# Side-chain swaps in a nanobody against porcine PSP-I

The target is major seminal plasma glycoprotein PSP-I from Sus scrofa.

Target sequence: LDYHACGGRLTDDYGTIFTYKGPKTECVWTLQVDPKYKLLVSIPTLNLTCGKEYVEILEGAPGSKSLGKFCEGLSILNRGSSGMTVKYKRDSGHPASPYEIIFLRDSQG

Starting nanobody (VHH), numbered sequentially along the chain: QLQLVESGGGLVQAGGSLRLSCTASGFTFAMGWFRQGPGKEREFVASIYYFGGSANYADSVKGRFTISRDNAKNTLYLQMNSLKSEDTAVYYCAATQLPPRGRRRLLGLDMYWGKGTRVTVSS

Here is the predicted structure of the unmutated complex.
């Protein structure tokens, strides 16, 4: 399940958020699975322009605890609640770098 | 970066059972087993998602082999029952950190491989 739009409510048990190529500079995805499960957000490789772009992962809904802001890294993995938030932001005028952000329901524990 | 270490291979008589393990050094979206018999090309055996319930098997092992994973331990298993001499091979653990697209194979530029564990089935 591939997502290319800037933001939205994502309710699948797993999927991939790809680079938004349009003019918006801030995208917010809200992820929701059955409340009895938890979510994982995985970024195997992140190579954004630090200081100009970042991905932020929140433990829950918008306004909840931030698990971190990331601009680069390998094997980034964050565990949160049954409803997590992923944000992407870039400076005005800075082109979006490629990214691939994976989310999935934790099927086991 | 991702490292995969297989274990559990050995010598076993036909009709017997063996359980292979593969421990990953980090998160994997999908894991699987491939094997290469003497003089043969490497062939797909079985695969499974991190999100369980999506196991796939080669026809030659369906009903005899069971793949599973323990996500808390980052460990993949292959339970091999009713072993035949044709199952003799080096078994390789494979993994990707990306979601597979449909039923496409695990093979690709983002695949990681273990060094293999040898299984020999004697009559």
């Amino acid at each position: 399940l591939d997502y290319h739009a800037c933001g939205g409510r994502l309710t699948d048990d797993y999927g991939t958020i790809f680079t938004y190529k349009g003019p918006k500079t801030e995208c917010v995805w809200t992820l929701q699975v059955d409340p009895k499960y938890k979510l994982l957000v995985s970024i195997p490789t992140l190579n954004l322009t630090c200081g100009k772009e970042y991905v932020e992962i929140l433990e829950g809904a918008p306004g909840s605890k931030s698990l971190g802001k990331f601009c680069e890294g390998l094997s980034i993995l964050n565990r949160g609640s049954s409803g997590m938030t992923v944000k992407y932001k870039r400076d005005s005028g800075h082109p979006a770098s490629p990214y691939e952000i994976i989310f999935l329901r934790d099927s086991q524990g | 970066q991702l490292q995969l270490v297989e274990s559990g291979g050995g010598l076993v008589q036909a009709g017997g059972s063996l359980r292979l393990s593969c421990t990953a050094s980090g998160f994997t979206f999908a894991m699987g087993w491939f094997r290469q018999g003497p003089g043969k090309e490497r062939e797909f055996v079985a695969s499974i998602y991190y999100f369980g319930g999506s196991a796939n098997y080669a026809d030659s092992v369906k009903g005899r082999f069971t793949i599973s994973r323990d996500n808390a331990k980052n460990t993949l298993y292959l339970q091999m029952n009713s072993l035949k001499s044709e199952d003799t091979a080096v078994y390789y653990c494979a993994a990707t950190q990306l979601p597979p697209r449909g039923r496409r194979r695990l093979l690709g530029l983002d695949m990681y491989w273990g060094k293999g564990t040898r299984v020999t089935v004697s009559s």

All structures and binding effects described here are computed predictions, not experimental measurements.

1. F51N is predicted to bind more weakly than the starting nanobody. The swap replaces an aromatic ring in the binder's CDR2 region with a small amide. Neither molecule can be placed reliably on the target, so contacts cannot explain the difference. The starting sequence remains the working design.

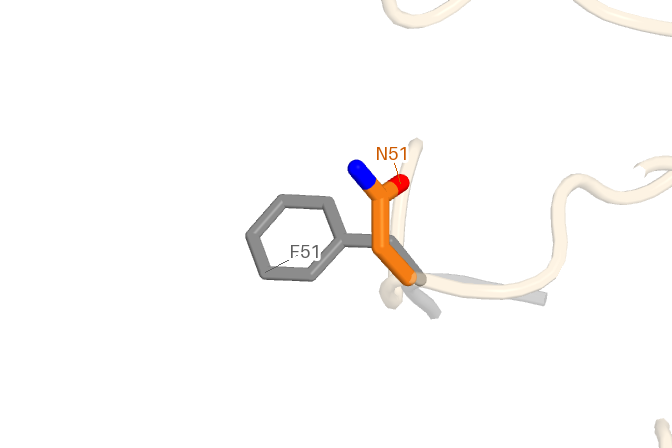
F51N is shown with the old binder laid onto the new pose, the old side chain gray and the new one orange; target residues, blue in close-ups, are too distant to appear here. Throughout, dashed lines are the polar contacts of just the one model drawn; the text follows the consensus of the predictions, so the two can differ.

2. With L98R, predicted affinity rises sharply, and this variant becomes the working design. The previously ill-defined complex now has a discernible pose, in which binder R98, in CDR3, lies against target P44 and I102 and forms a salt bridge with target E100. Arginine probably suits this site because its long aliphatic stem covers nonpolar surface while its charged tip reaches the acid, a pairing leucine cannot make.

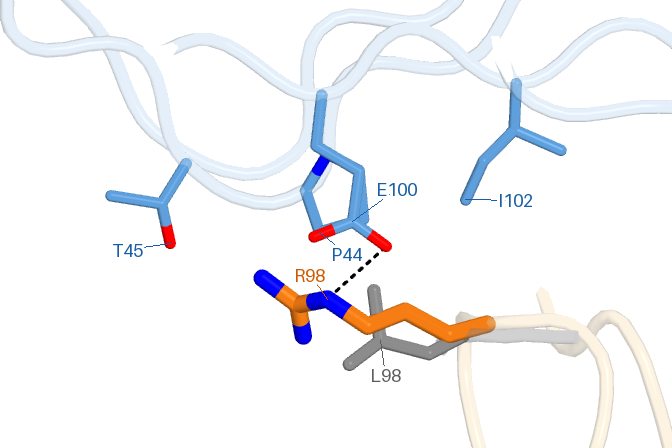
L98R is shown with target P44, T45, E100 and I102.

3. F51Q makes the modelled interaction weaker and is not kept. Binder F51 rests against target Y14, whereas glutamine only grazes target D13, Y14, L104 and R105. The likely cost is the loss of an aromatic contact with no firm polar interaction in return.

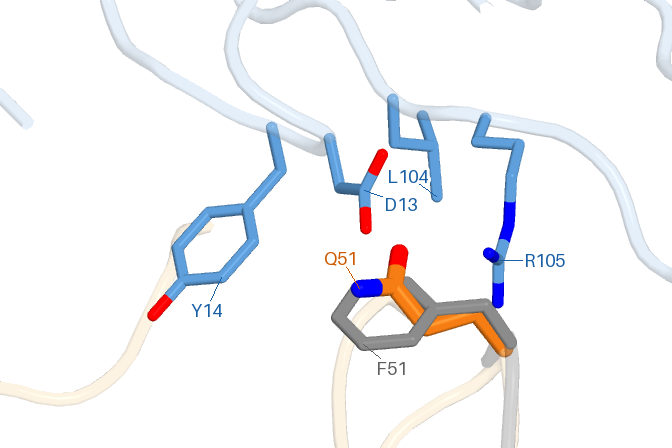
F51Q appears beside target D13, Y14, L104 and R105.

4. With P99M, the modelled interface deteriorates severely. Binder P99, in CDR3, contacts target Y14 and I102, and methionine keeps only Y14. Binder F29 also separates from target Y14 and L104, and binder Y49 from target Y14, losses that a new hydrogen bond from binder Y50 to target R79 does not offset. The compact proline ring may hold the loop in a shape that lets these aromatic residues settle.

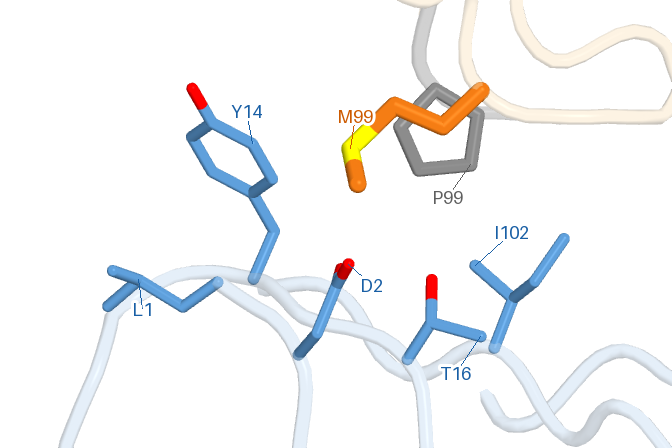
P99M is drawn with nearby target residues, including Y14, T16 and I102.

5. Q97W+P99F is far inferior by the score. Binder Q97 contacts target P44, and tryptophan adds target E100 and I102, while binder F99 adds target G15 to the contacts of proline. The pose shifts, however: binder Q1 and S25 reach target T45 and S75, respectively, but binder F27 leaves target L77 and binder F29 leaves target Y14 and I102. The added bulk seems to displace useful packing, although neither swap can be blamed individually.

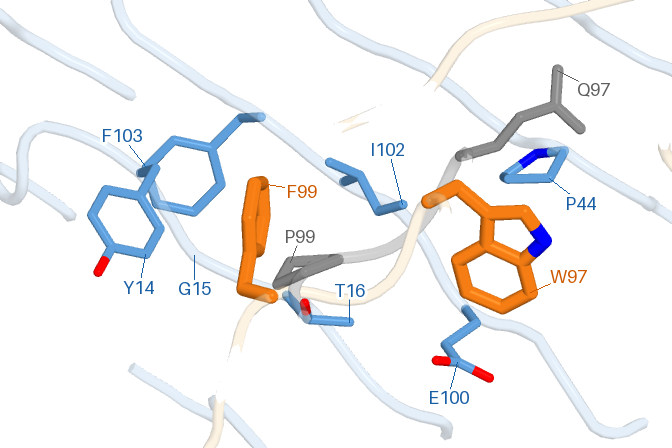
Q97W+P99F is shown among target residues that include Y14, G15, P44, E100 and I102.

6. Predicted affinity falls steeply with R98G. Removing the binder's arginine side chain abolishes the salt bridge to target E100 and the contact with target P44, leaving only a marginal approach to target I102. Binder N71 gains a contact with target Q108, which does not compensate. Glycine may also loosen the loop.

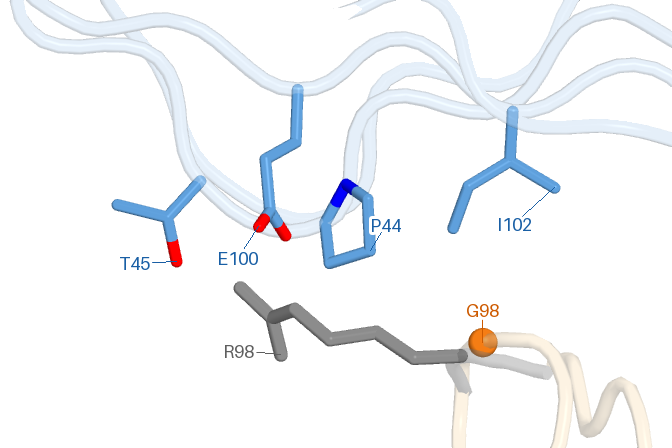
R98G is viewed with target P44, T45, E100 and I102.

7. Y49F+F51Q is predicted to bind more weakly. Both original binder rings lie against target Y14, and neither replacement maintains that contact; binder F29 also loses target I102. In exchange, binder Q51 hydrogen-bonds to the backbone of target D13 and R105, and gains elsewhere include a salt bridge from binder R101 to target E100. Here the new polar contacts appear to be worth less than the lost aromatic packing.

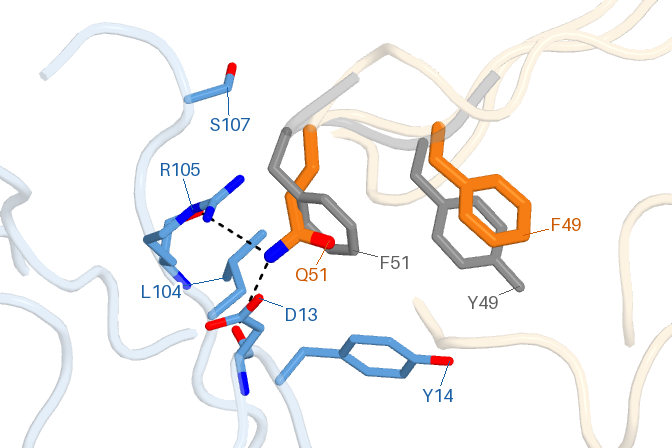
Y49F+F51Q is shown with target D13, Y14, L104, R105 and S107.

8. P99Y makes the modelled interaction much weaker. Whereas the binder's proline fits against target Y14 and I102, the tyrosine variant has no reliable placement, so its contacts cannot be interpreted. Together with the methionine and phenylalanine variants, it suggests that this position needs proline's small size, its backbone constraint, or both.

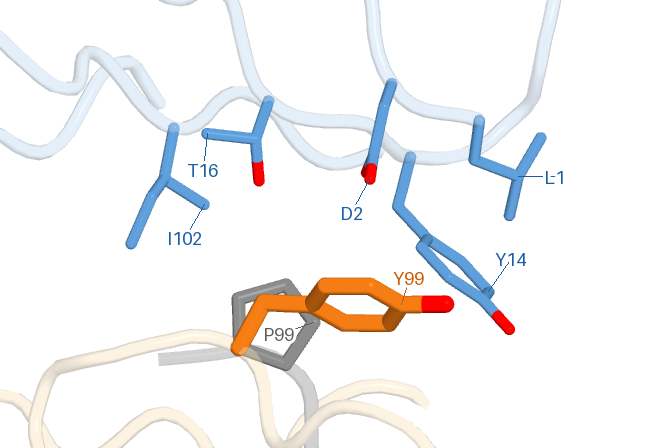
P99Y appears with target L1, D2, Y14, T16 and I102.

9. With G53D+Q97E, the modelled interface improves slightly, and both swaps enter the working design. Binder G53, in CDR2, has no persistent partner, but aspartate forms a salt bridge with target R105. Binder E97 retains glutamine's contact with target P44 and adds a hydrogen bond to target S75, while binder R101 comes to rest against target F18. Either acid could supply the small gain, as the swaps are not tested separately.

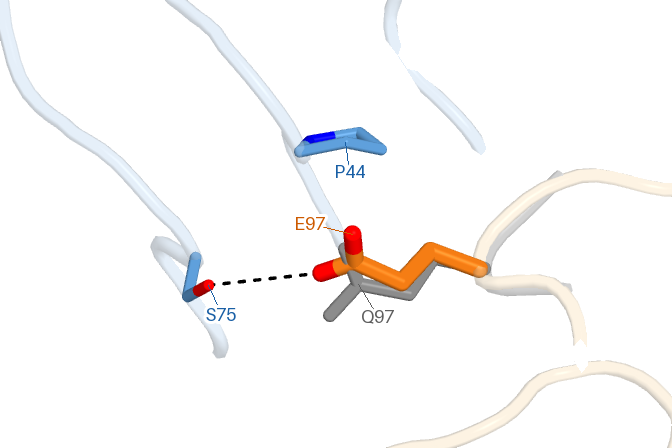
The Q97E swap is shown with target P44 and S75.

10. F51Q raises predicted affinity slightly and is carried forward. In this background, binder F51 contacts target Y14 and R105. Glutamine gives up Y14, stays against R105 and hydrogen-bonds to the backbone of target D13. The same swap is unfavorable in variant 3, so its effect appears to depend on G53D+Q97E. One possibility is that nearby binder D53 holds target R105 in a position that suits the amide.

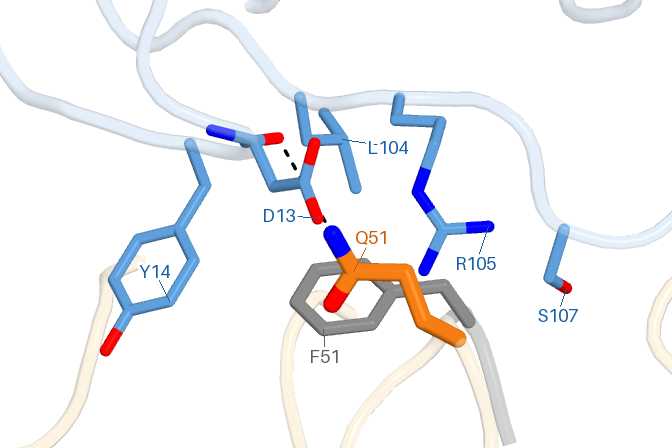
F51Q is drawn alongside target D13, Y14, L104, R105 and S107.

11. Y49L+Q51Y leaves predicted affinity about the same, and the working design stands. Leucine at binder position 49 only brushes target Y14, which the tyrosine contacts steadily. Binder Y51 keeps the hydrogen bond to the target D13 backbone, adds one to the R105 backbone, and lies against target Y14, R105 and S107. Binder Y50 also reaches target S107. Gains around position 51 may balance a loss at 49.

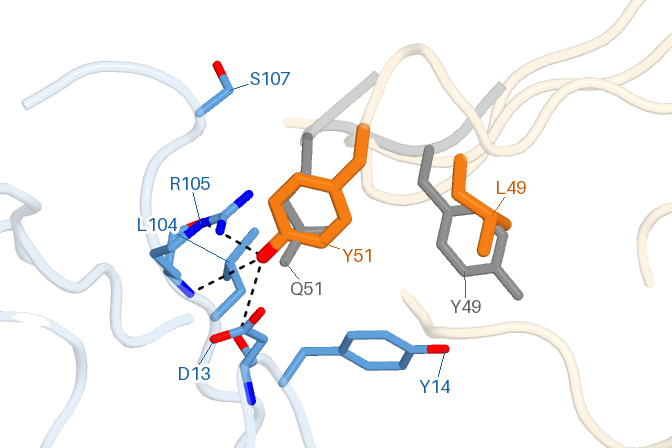
Y49L+Q51Y is shown with target D13, Y14, L104, R105 and S107.

12. F27L is predicted to bind far more weakly. Binder F27, in CDR1, spans target S42, L77 and L104, while leucine reaches only L77. Binder F29, Y49 and Y50 also lose contact with target L104, Y14 and D106, respectively, although binder Q51 gains contacts with target L104 and S107. Hydrophobicity alone seems insufficient: the broad ring probably both covers this patch of target strands and supports the surrounding packing.

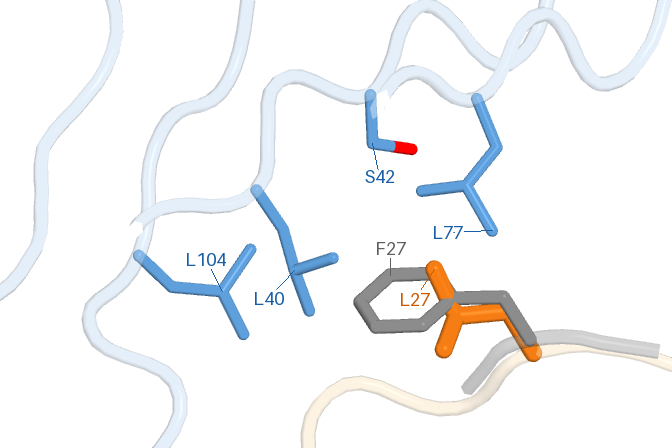
F27L is viewed with target L40, S42, L77 and L104.

13. With Y49F, the modelled interaction is essentially unchanged, and the swap is not adopted. Either binder ring lies against target Y14, suggesting that the hydroxyl is dispensable. Target S107 loses its hydrogen bond with binder N71 and gains one with binder Q51.

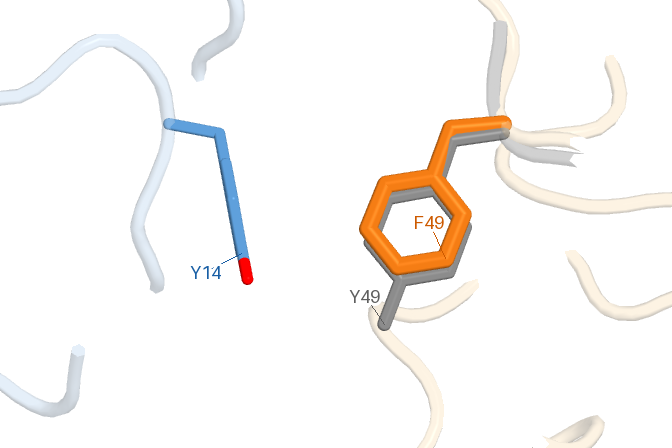
Y49F appears next to target Y14.

14. Y49F+L107S is about level with the working design by the score and is not kept. Binder F49 again preserves the contact with target Y14. Binder position 107, in CDR3, has no lasting target partner as either leucine or serine, which probably explains its tolerance. Elsewhere, binder N71 shifts its hydrogen bonding from target S107 to Q108 and binder Y50 leaves target D106, with no evident net effect.

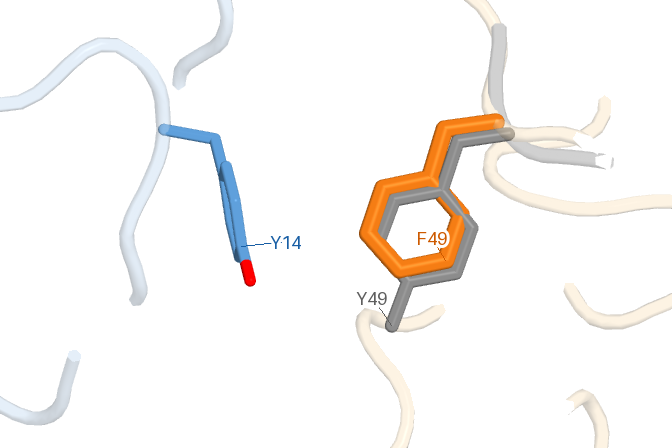
The Y49F swap of this pair is shown with target Y14.

15. R98S causes a large fall in predicted affinity. Serine is too short to reproduce the binder arginine's packing against target P44 and I102, and it has no charge to pair with target E100. Binder F27, Y49 and Y50 lose contacts as well. The agreement with R98G supports the view that this position needs both reach and positive charge.

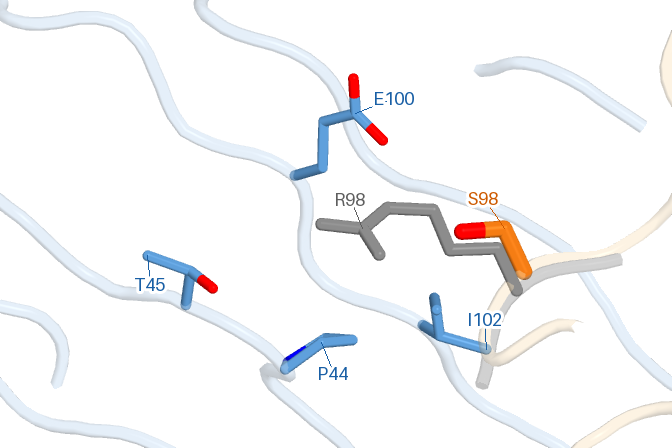
R98S is drawn with target P44, T45, E100 and I102.

16. E97M makes no appreciable difference to predicted affinity, so glutamate stays. In the working design, binder E97 contacts target P44 but no longer shows the hydrogen bond to target S75 seen in variant 9. Methionine lies against both residues, while hydrogen bonds rearrange around binder Q51 and N71. A negative charge therefore seems unnecessary at binder position 97.

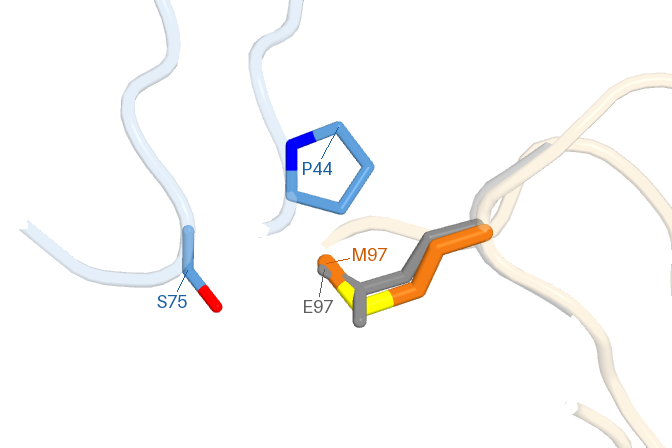
E97M is shown beside target P44 and S75.

17. S54N+M111A is predicted to bind about as tightly as the working design and is not adopted. Neither binder position, 54 in CDR2 or 111 near the end of CDR3, engages the target consistently before or after the swaps. Hydrogen bonds move from target D13 to S107 for binder Q51, and from target S107 to Q108 for binder N71, and binder R69 also reaches target Q108. These arrangements appear roughly equivalent.

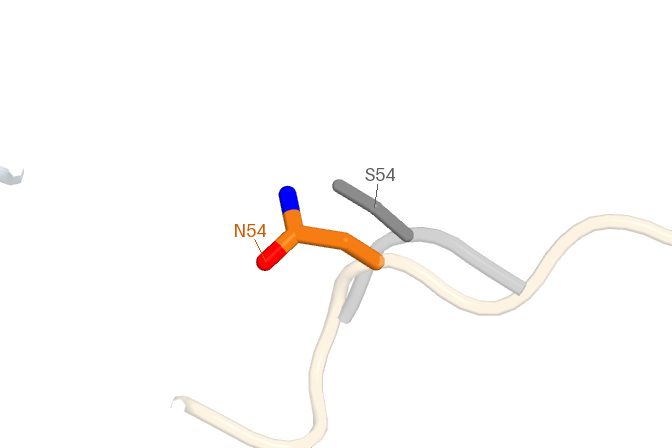
The S54N swap is shown with no target residue near enough to be drawn.

The best design overall is variant 10, which carries F51Q+G53D+Q97E+L98R. It is predicted to bind far more tightly than the starting nanobody, and confidence in its modelled interface is moderate.

Final sequence: QLQLVESGGGLVQAGGSLRLSCTASGFTFAMGWFRQGPGKEREFVASIYYQGDSANYADSVKGRFTISRDNAKNTLYLQMNSLKSEDTAVYYCAATERPPRGRRRLLGLDMYWGKGTRVTVSS

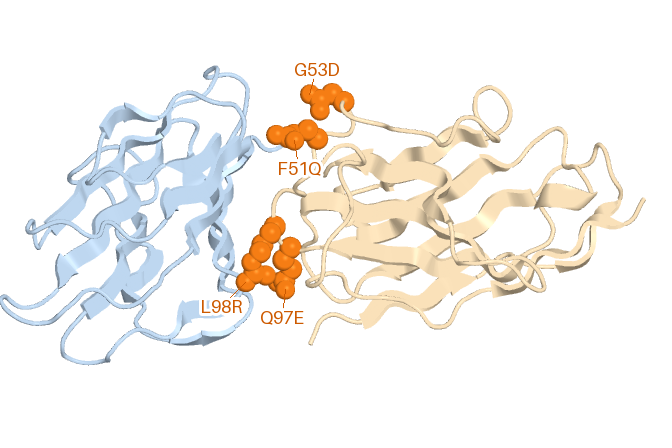
The whole final complex is shown with the target pale blue, the binder pale orange and the side chains changed by F51Q+G53D+Q97E+L98R as orange spheres.

The predictions favor a binder that covers the largely nonpolar surface formed by target Y14, P44, L77, I102 and L104 and pairs with the adjacent charges. Three binder positions have the clearest preferences. Position 98 favors arginine, which lies along target P44 and I102 and reaches E100. Position 99 favors proline against target Y14 and I102, and position 27 favors phenylalanine across target S42, L77 and L104. In the final model, binder F29 and Y50 extend the aromatic cover and binder R101 pairs with target D2, although none of these is tested by a swap.

The other preferences are milder. Aspartate at binder position 53 complements target R105, but its small predicted benefit is seen only together with Q97E, and position 97 accepts methionine as readily as glutamate. Glutamine at binder position 51 is slightly favored only in the background with both acids. Binder position 49 takes tyrosine or phenylalanine, and binder positions 54, 107 and 111 tolerate the swaps tried. The predictions argue against shortening binder R98, enlarging P99 or replacing the F27 ring with leucine, and new contacts elsewhere do not make up for those changes.